# Interface edits in a minibinder against a Lacrimispora phage protein

Target, a phage protein from Lacrimispora (possibly a single domain of it): MINDVYKGISVECKIVNPAAKIYRDNIPQNFKTPAFFAELIEFSPMRSVNGKQRISSQFDLQYFPDGNPTEYKTKCIQMQEELSRHFQVLEGSFYVKDRSFKLTDDVLHFQFTVDYTEAFIADETPMQELDTNTNMKED

Starting design, a 76-residue minibinder: SSFERHARVVAEYFEDPASRERVEREIAELAERSARPSAEEQKELLRLIRDIARRSGEDTESIDNLVDFFIELADN

The site comprises a target helix bearing K7, S10, V11, K14 and I15, together with the loop residues P18 and E91. From the binder's helix 1, R5 forms a salt bridge with target E91 and H6 hydrogen-bonds to it. V9 rests on target I15, while Y13 hydrogen-bonds to the I15 backbone and touches P18. From the binder's helix 4, S62, N65 and L66 gather around target P18, with L66 also reaching K14. F69 lies across target S10, V11 and K14, and L73 meets K7.

All structures and binding outcomes here are computed predictions, and none has been measured. Each mutant is compared with the baseline, the best design up to that point, beginning with the starting design. Edits always refer to binder residues.

## 1. N65L

N65L is predicted to bind more weakly than the baseline. N65 sits in helix 4 against target P18, and the leucine mutant has no reliably modelled pose. Leucine is similar in size but cannot form hydrogen bonds, so this loop may suit a polar neighbour despite its nonpolar proline. The edit is dropped.

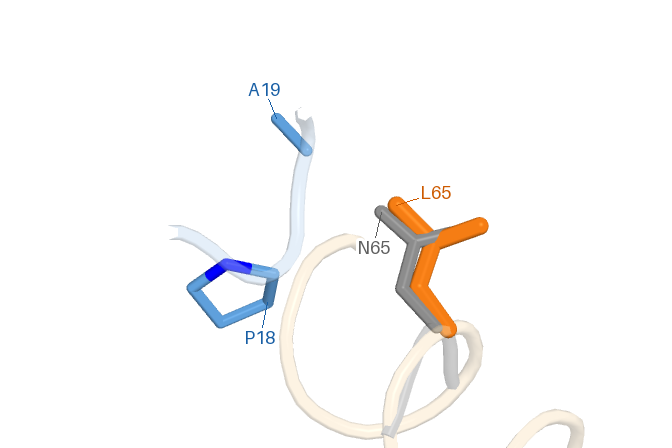
N65L near target P18 and A19, with the mutant overlaid on the earlier pose, the old side chain in gray, the new in orange and target residues in blue. Only one of the repeated predictions is pictured each time, with dashes for its possible hydrogen bonds; the description keeps to bonds found in a majority of the models.

## 2. H6R

With H6R, predicted affinity is higher. In helix 1, the histidine's hydrogen bond to target E91 becomes a salt bridge, although the arginine also comes near the like charge of target K7. Binder R5 gives up its own bridge to E91, S2 settles against that glutamate, and N65 gains a hydrogen bond to the backbone of target P18. A long cationic side chain at position 6 seems to serve E91 well enough to offset any repulsion. This mutant becomes the baseline.

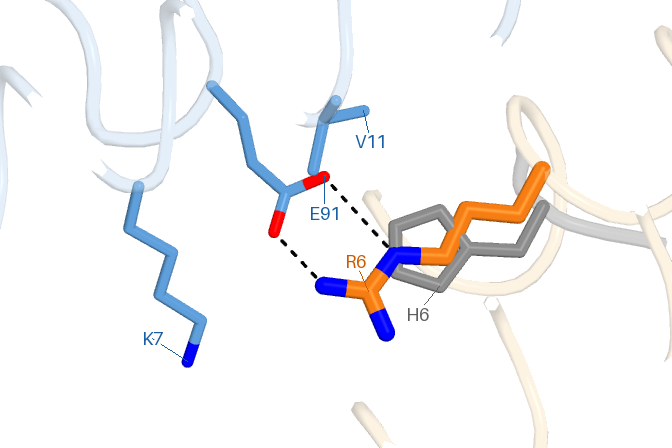
H6R with target K7, V11 and E91.

## 3. R5K and N76W

Together, R5K and N76W are predicted to be strongly deleterious. In the baseline, R5 in helix 1 now pairs with target E12, and the terminal N76 only grazes target K7. The mutant cannot be placed on the target with confidence. Lysine keeps the charge but may reproduce arginine's geometry poorly, and tryptophan adds considerable bulk at the edge of the site. Either could be responsible, and neither is kept.

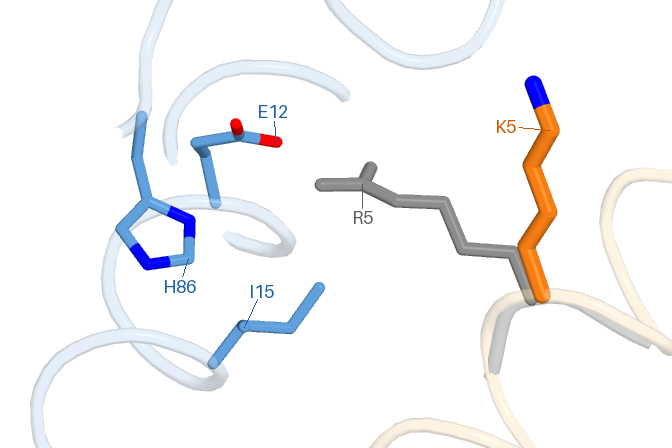
R5K with target E12, I15 and H86, the mutant overlaid on the earlier pose.

## 4. A11R

Predicted binding is greatly reduced by A11R. Binder A11, in helix 1, has no persistent contact with the target, yet the mutant yields no dependable pose. The contacts do not explain this result, and the baseline stands.

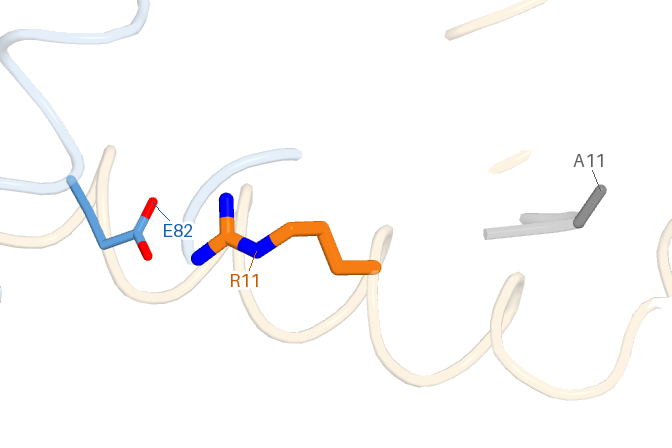
A11R and target E82, the mutant overlaid on the earlier pose.

## 5. F69Y

The F69Y mutant has lower predicted affinity. In the baseline, F69 extends from helix 4 to contact target S10, V11, K14 and I22. Tyrosine stays against V11 and K14 and hydrogen-bonds to S10, but no longer reaches I22. The new hydrogen bond apparently does not repay the lost nonpolar contact or the cost of taking a hydroxyl out of water. Phenylalanine is retained.

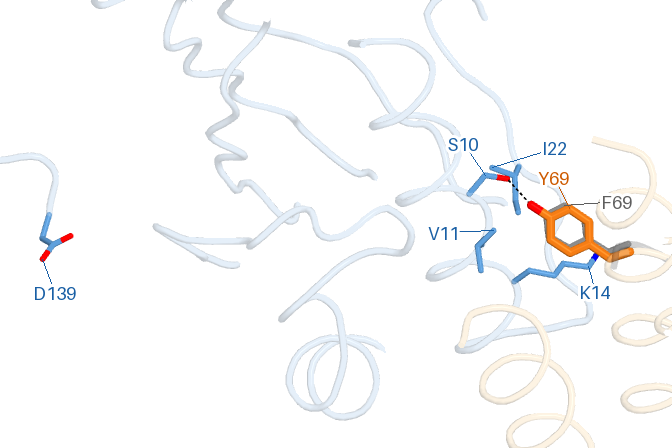
F69Y with target S10, V11, K14, I22 and D139.

## 6. E15Q and S62A

The combination of E15Q and S62A is predicted to be beneficial. Binder position 15 lies in a loop and makes no lasting target contact as either residue. Position 62, in helix 4, touches target P18 both before and after, while binder Y13 loses its packing against that proline. Alanine favors a helix and offers the proline ring a nonpolar surface, and E15Q removes a negative charge. Their contributions cannot be separated, and both enter the baseline.

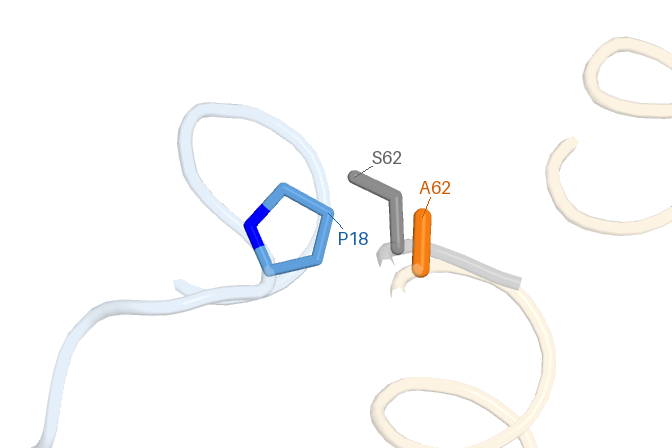
S62A beside target P18.

## 7. R6K and F69M

The mutant carrying R6K and F69M is predicted to bind much more weakly. Lysine at position 6 keeps the salt bridge to target E91 and no longer approaches K7. Methionine at position 69 keeps target V11 and K14 but loses S10 and I22, perhaps because a flexible chain covers less of this surface than a flat ring.

Elsewhere, binder Y13 gains contact with target P18 and a hydrogen bond to the I15 backbone, and binder F70 meets I15. Binder S2 and N65 lose their packing on target E91 and P18, respectively. The loss cannot be assigned to one edit, and both are discarded.

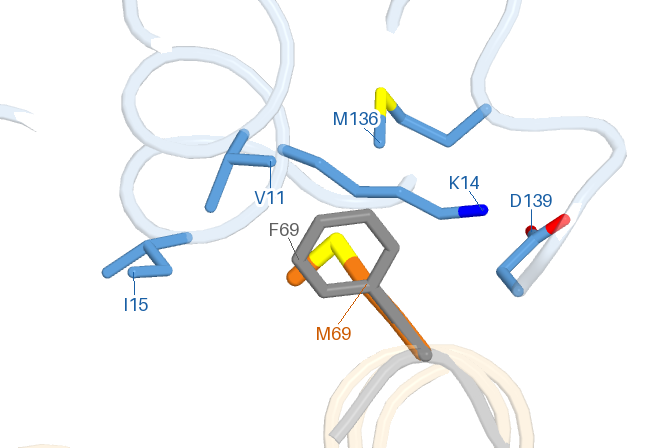
F69M with target V11, K14, I15, M136 and D139, the old binder overlaid on the new pose.

## 8. F69Y and L73F

Predicted affinity is far lower when F69Y is paired with L73F. Tyrosine again hydrogen-bonds to target S10 and loses I22, while touching S10, V11 and K14. One helical turn away, L73 lies against target K7, whereas phenylalanine contacts V11 and E91 instead. Binder S2 switches from packing to hydrogen bonding with E91, and Y13 regains target P18.

The drop exceeds that for F69Y alone, which suggests that the larger ring at position 73 adds a penalty, though the baselines differ. Neither edit is carried forward.

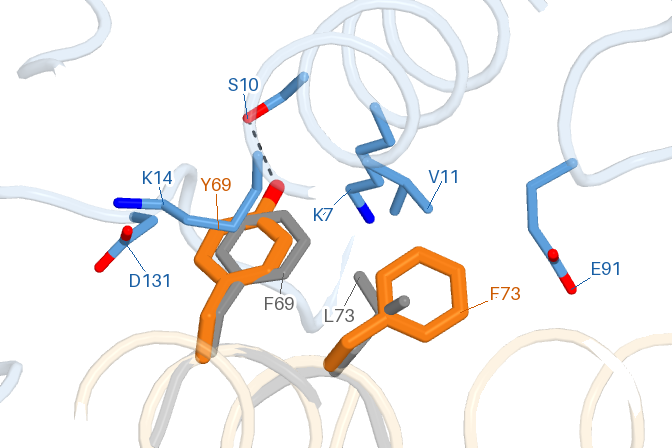
F69Y and L73F with target K7, S10, V11, K14, E91 and D131, the old binder overlaid on the new pose.

## 9. S2V and L66F

S2V with L66F sharply reduces predicted binding. Valine at the start of helix 1 touches target E91 as serine does, but offers the carboxylate no polar group. In helix 4, phenylalanine keeps the contacts of L66 with target K14 and P18 and adds I15, while the adjacent binder N65 loses its packing on P18. The ring may crowd this part of the interface, although S2V could also contribute. The baseline is unchanged.

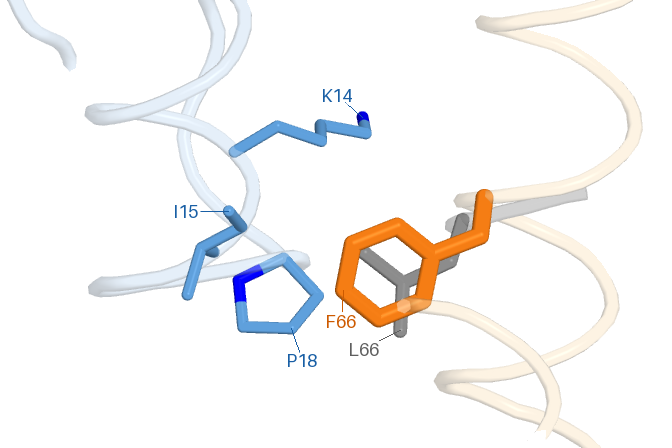
L66F with target K14, I15 and P18.

## 10. F69N

On its own, F69N is predicted to be highly deleterious. The ring that spans target S10, V11, K14 and I22 gives way to a short polar amide, and no convincing pose remains. Asparagine probably cannot cover the nonpolar surface formed by V11, I22 and the hydrocarbon stem of K14. F69 stays.

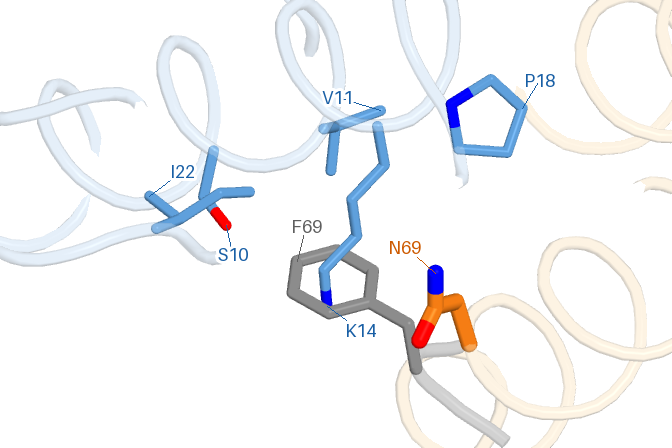
F69N with target S10, V11, K14, P18 and I22.

## 11. V10I and A11R

With V10I and A11R together, predicted binding is improved. Both positions are in binder helix 1, and neither has a stable target contact before or after, so any explanation is indirect. Isoleucine might alter packing within the binder and thereby the placement of the helix.

A11R alone was predicted to be strongly deleterious in mutant 4, on a baseline that also lacked E15Q and S62A. Its effect therefore appears to depend on context, and V10I cannot be given sole credit. Both edits join the baseline.

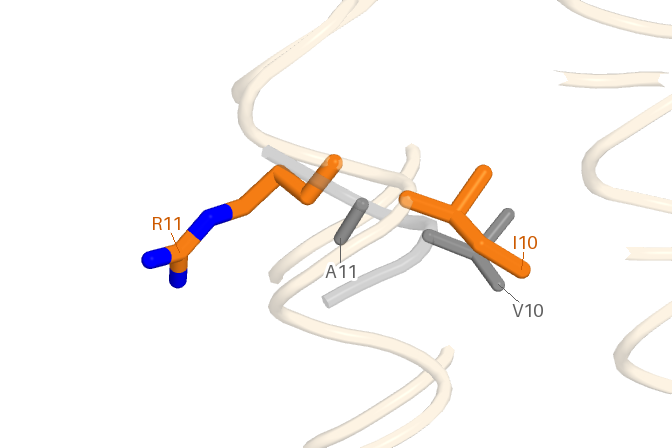
V10I and A11R, with no target residue near enough to be drawn.

## 12. Y13R and L73A

The Y13R and L73A mutant is predicted to bind far more weakly. Y13, in helix 1, only brushes target I15 and P18 in the baseline, and arginine lies against P18. In helix 4, shortening L73 to alanine leaves almost no contact with target K7. Uncovering the lysine's hydrocarbon stem is a plausible cost, but so is replacing an aromatic ring with a charge beside the proline. Both edits are dropped.

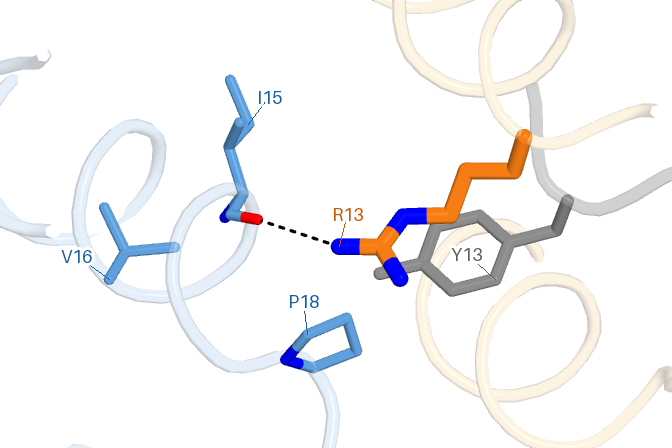
Y13R with target I15, V16 and P18.

## 13. V9T

V9T gives much lower predicted affinity. Valine and threonine have nearly the same shape, and both rest on target I15 from helix 1. The likely difference is chemical: a hydroxyl replaces a methyl group beside an isoleucine side chain, which cannot hydrogen-bond to it. Valine is kept.

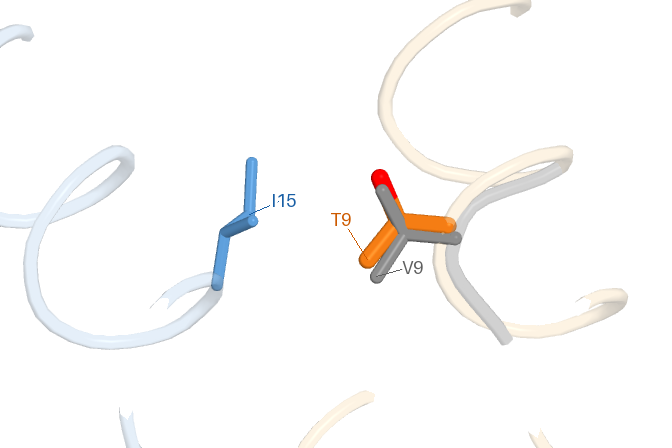
V9T beside target I15.

## 14. N65H

N65H is predicted to weaken binding substantially. Baseline N65 both lies against target P18 and hydrogen-bonds to its backbone, whereas histidine holds no consistent target contact. The pose shifts, and binder L73 loses target K7. Taken with N65L, this suggests that the position needs the particular size and geometry of asparagine's amide, and that polarity alone is insufficient. The edit is not adopted.

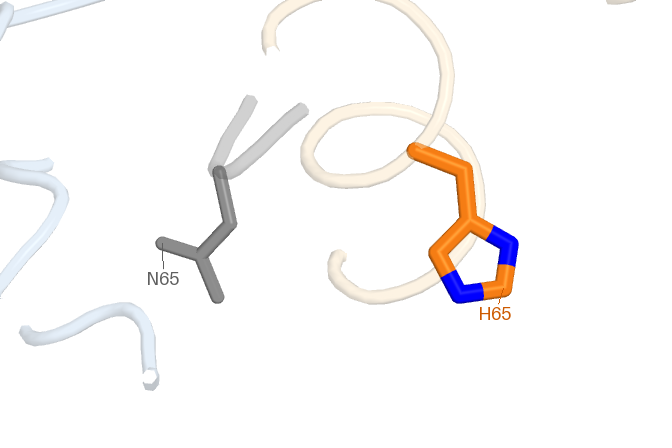
N65H, with the old binder overlaid on the new pose and no target residue near enough to be drawn.

## 15. R6E and N76S

Predicted binding is severely reduced by R6E with N76S. The baseline's R6 bridges to target E91, N76 makes only a glancing contact with target K7, and the mutant has no well-defined pose. Glutamate could attract K7, but it forfeits the bridge and would face E91 with a like charge. This reversal is the more plausible cause, although N76S is not tested separately. Neither edit is retained.

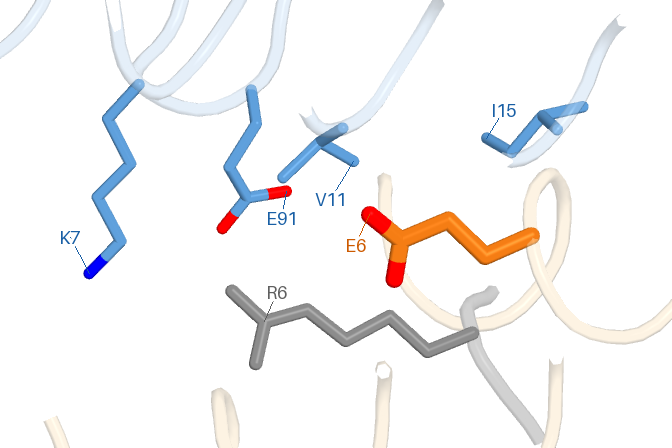
R6E with target K7, V11, I15 and E91.

## 16. R6K and L66A

R6K combined with L66A is predicted to be very deleterious. The edits replace the arginine paired with target E91 and the leucine covering target K14 and P18, and the resulting complex cannot be modelled reliably. Lysine can preserve the salt bridge, as mutant 7 shows, so a gap left by alanine is a reasonable suspect. However, both R6K mutants fare poorly and that edit is never isolated. The baseline stands.

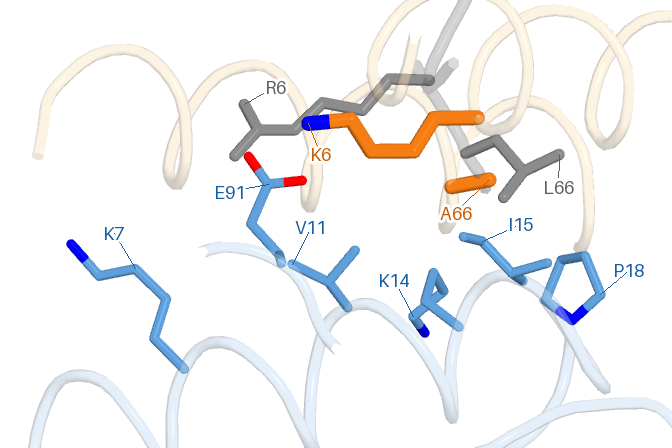
R6K and L66A with target K7, V11, K14, I15, P18 and E91.

## Final design

The best design overall is mutant 11, which carries H6R, V10I, A11R, E15Q and S62A. It has a confidently modelled interface and is predicted to bind much more tightly than the starting design.

Final sequence: SSFERRARVIREYFQDPASRERVEREIAELAERSARPSAEEQKELLRLIRDIARRSGEDTEAIDNLVDFFIELADN

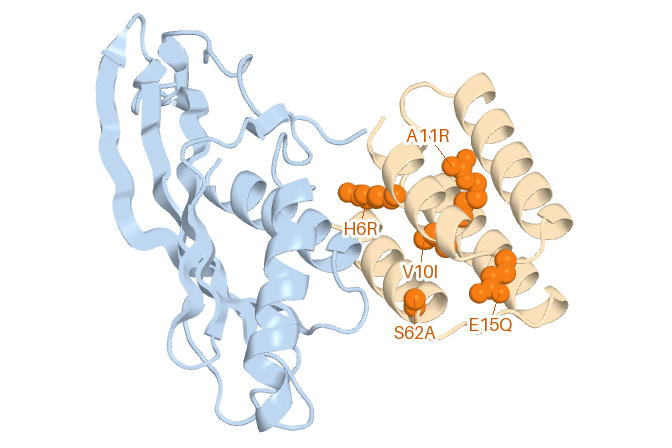
The final complex, with the target in pale blue, the binder in pale orange and side chains that differ from the start as orange spheres.

## What the predictions favor at this site

The predictions favor a nonpolar centre on the target helix. Binder F69 spans target S10, V11, K14 and I22, and is preferred to tyrosine or asparagine. Binder V9 gives target I15 a purely hydrocarbon partner. Leucines at binder positions 66 and 73 cover target K14 and P18, and K7, respectively. Mutants with alanine or phenylalanine at either position have much lower predicted affinity, though each carries a second edit.

Around this centre, the preferred polar contacts are specific. Binder R6 pairs with target E91, with S2 alongside, and R5 pairs with target E12. At target P18, binder N65 supplies a backbone hydrogen bond and A62 a small nonpolar surface. Binder I10, R11 and Q15 belong to combinations predicted to be beneficial, but have no established role at the interface.

The predictions argue against hydroxyls at binder positions 9 and 69, a small polar residue at 69, and leucine or histidine at 65. With less certainty, because the edits are paired, they also disfavor methionine at 69, lysine in place of R5 or R6, and a negative charge facing target E91.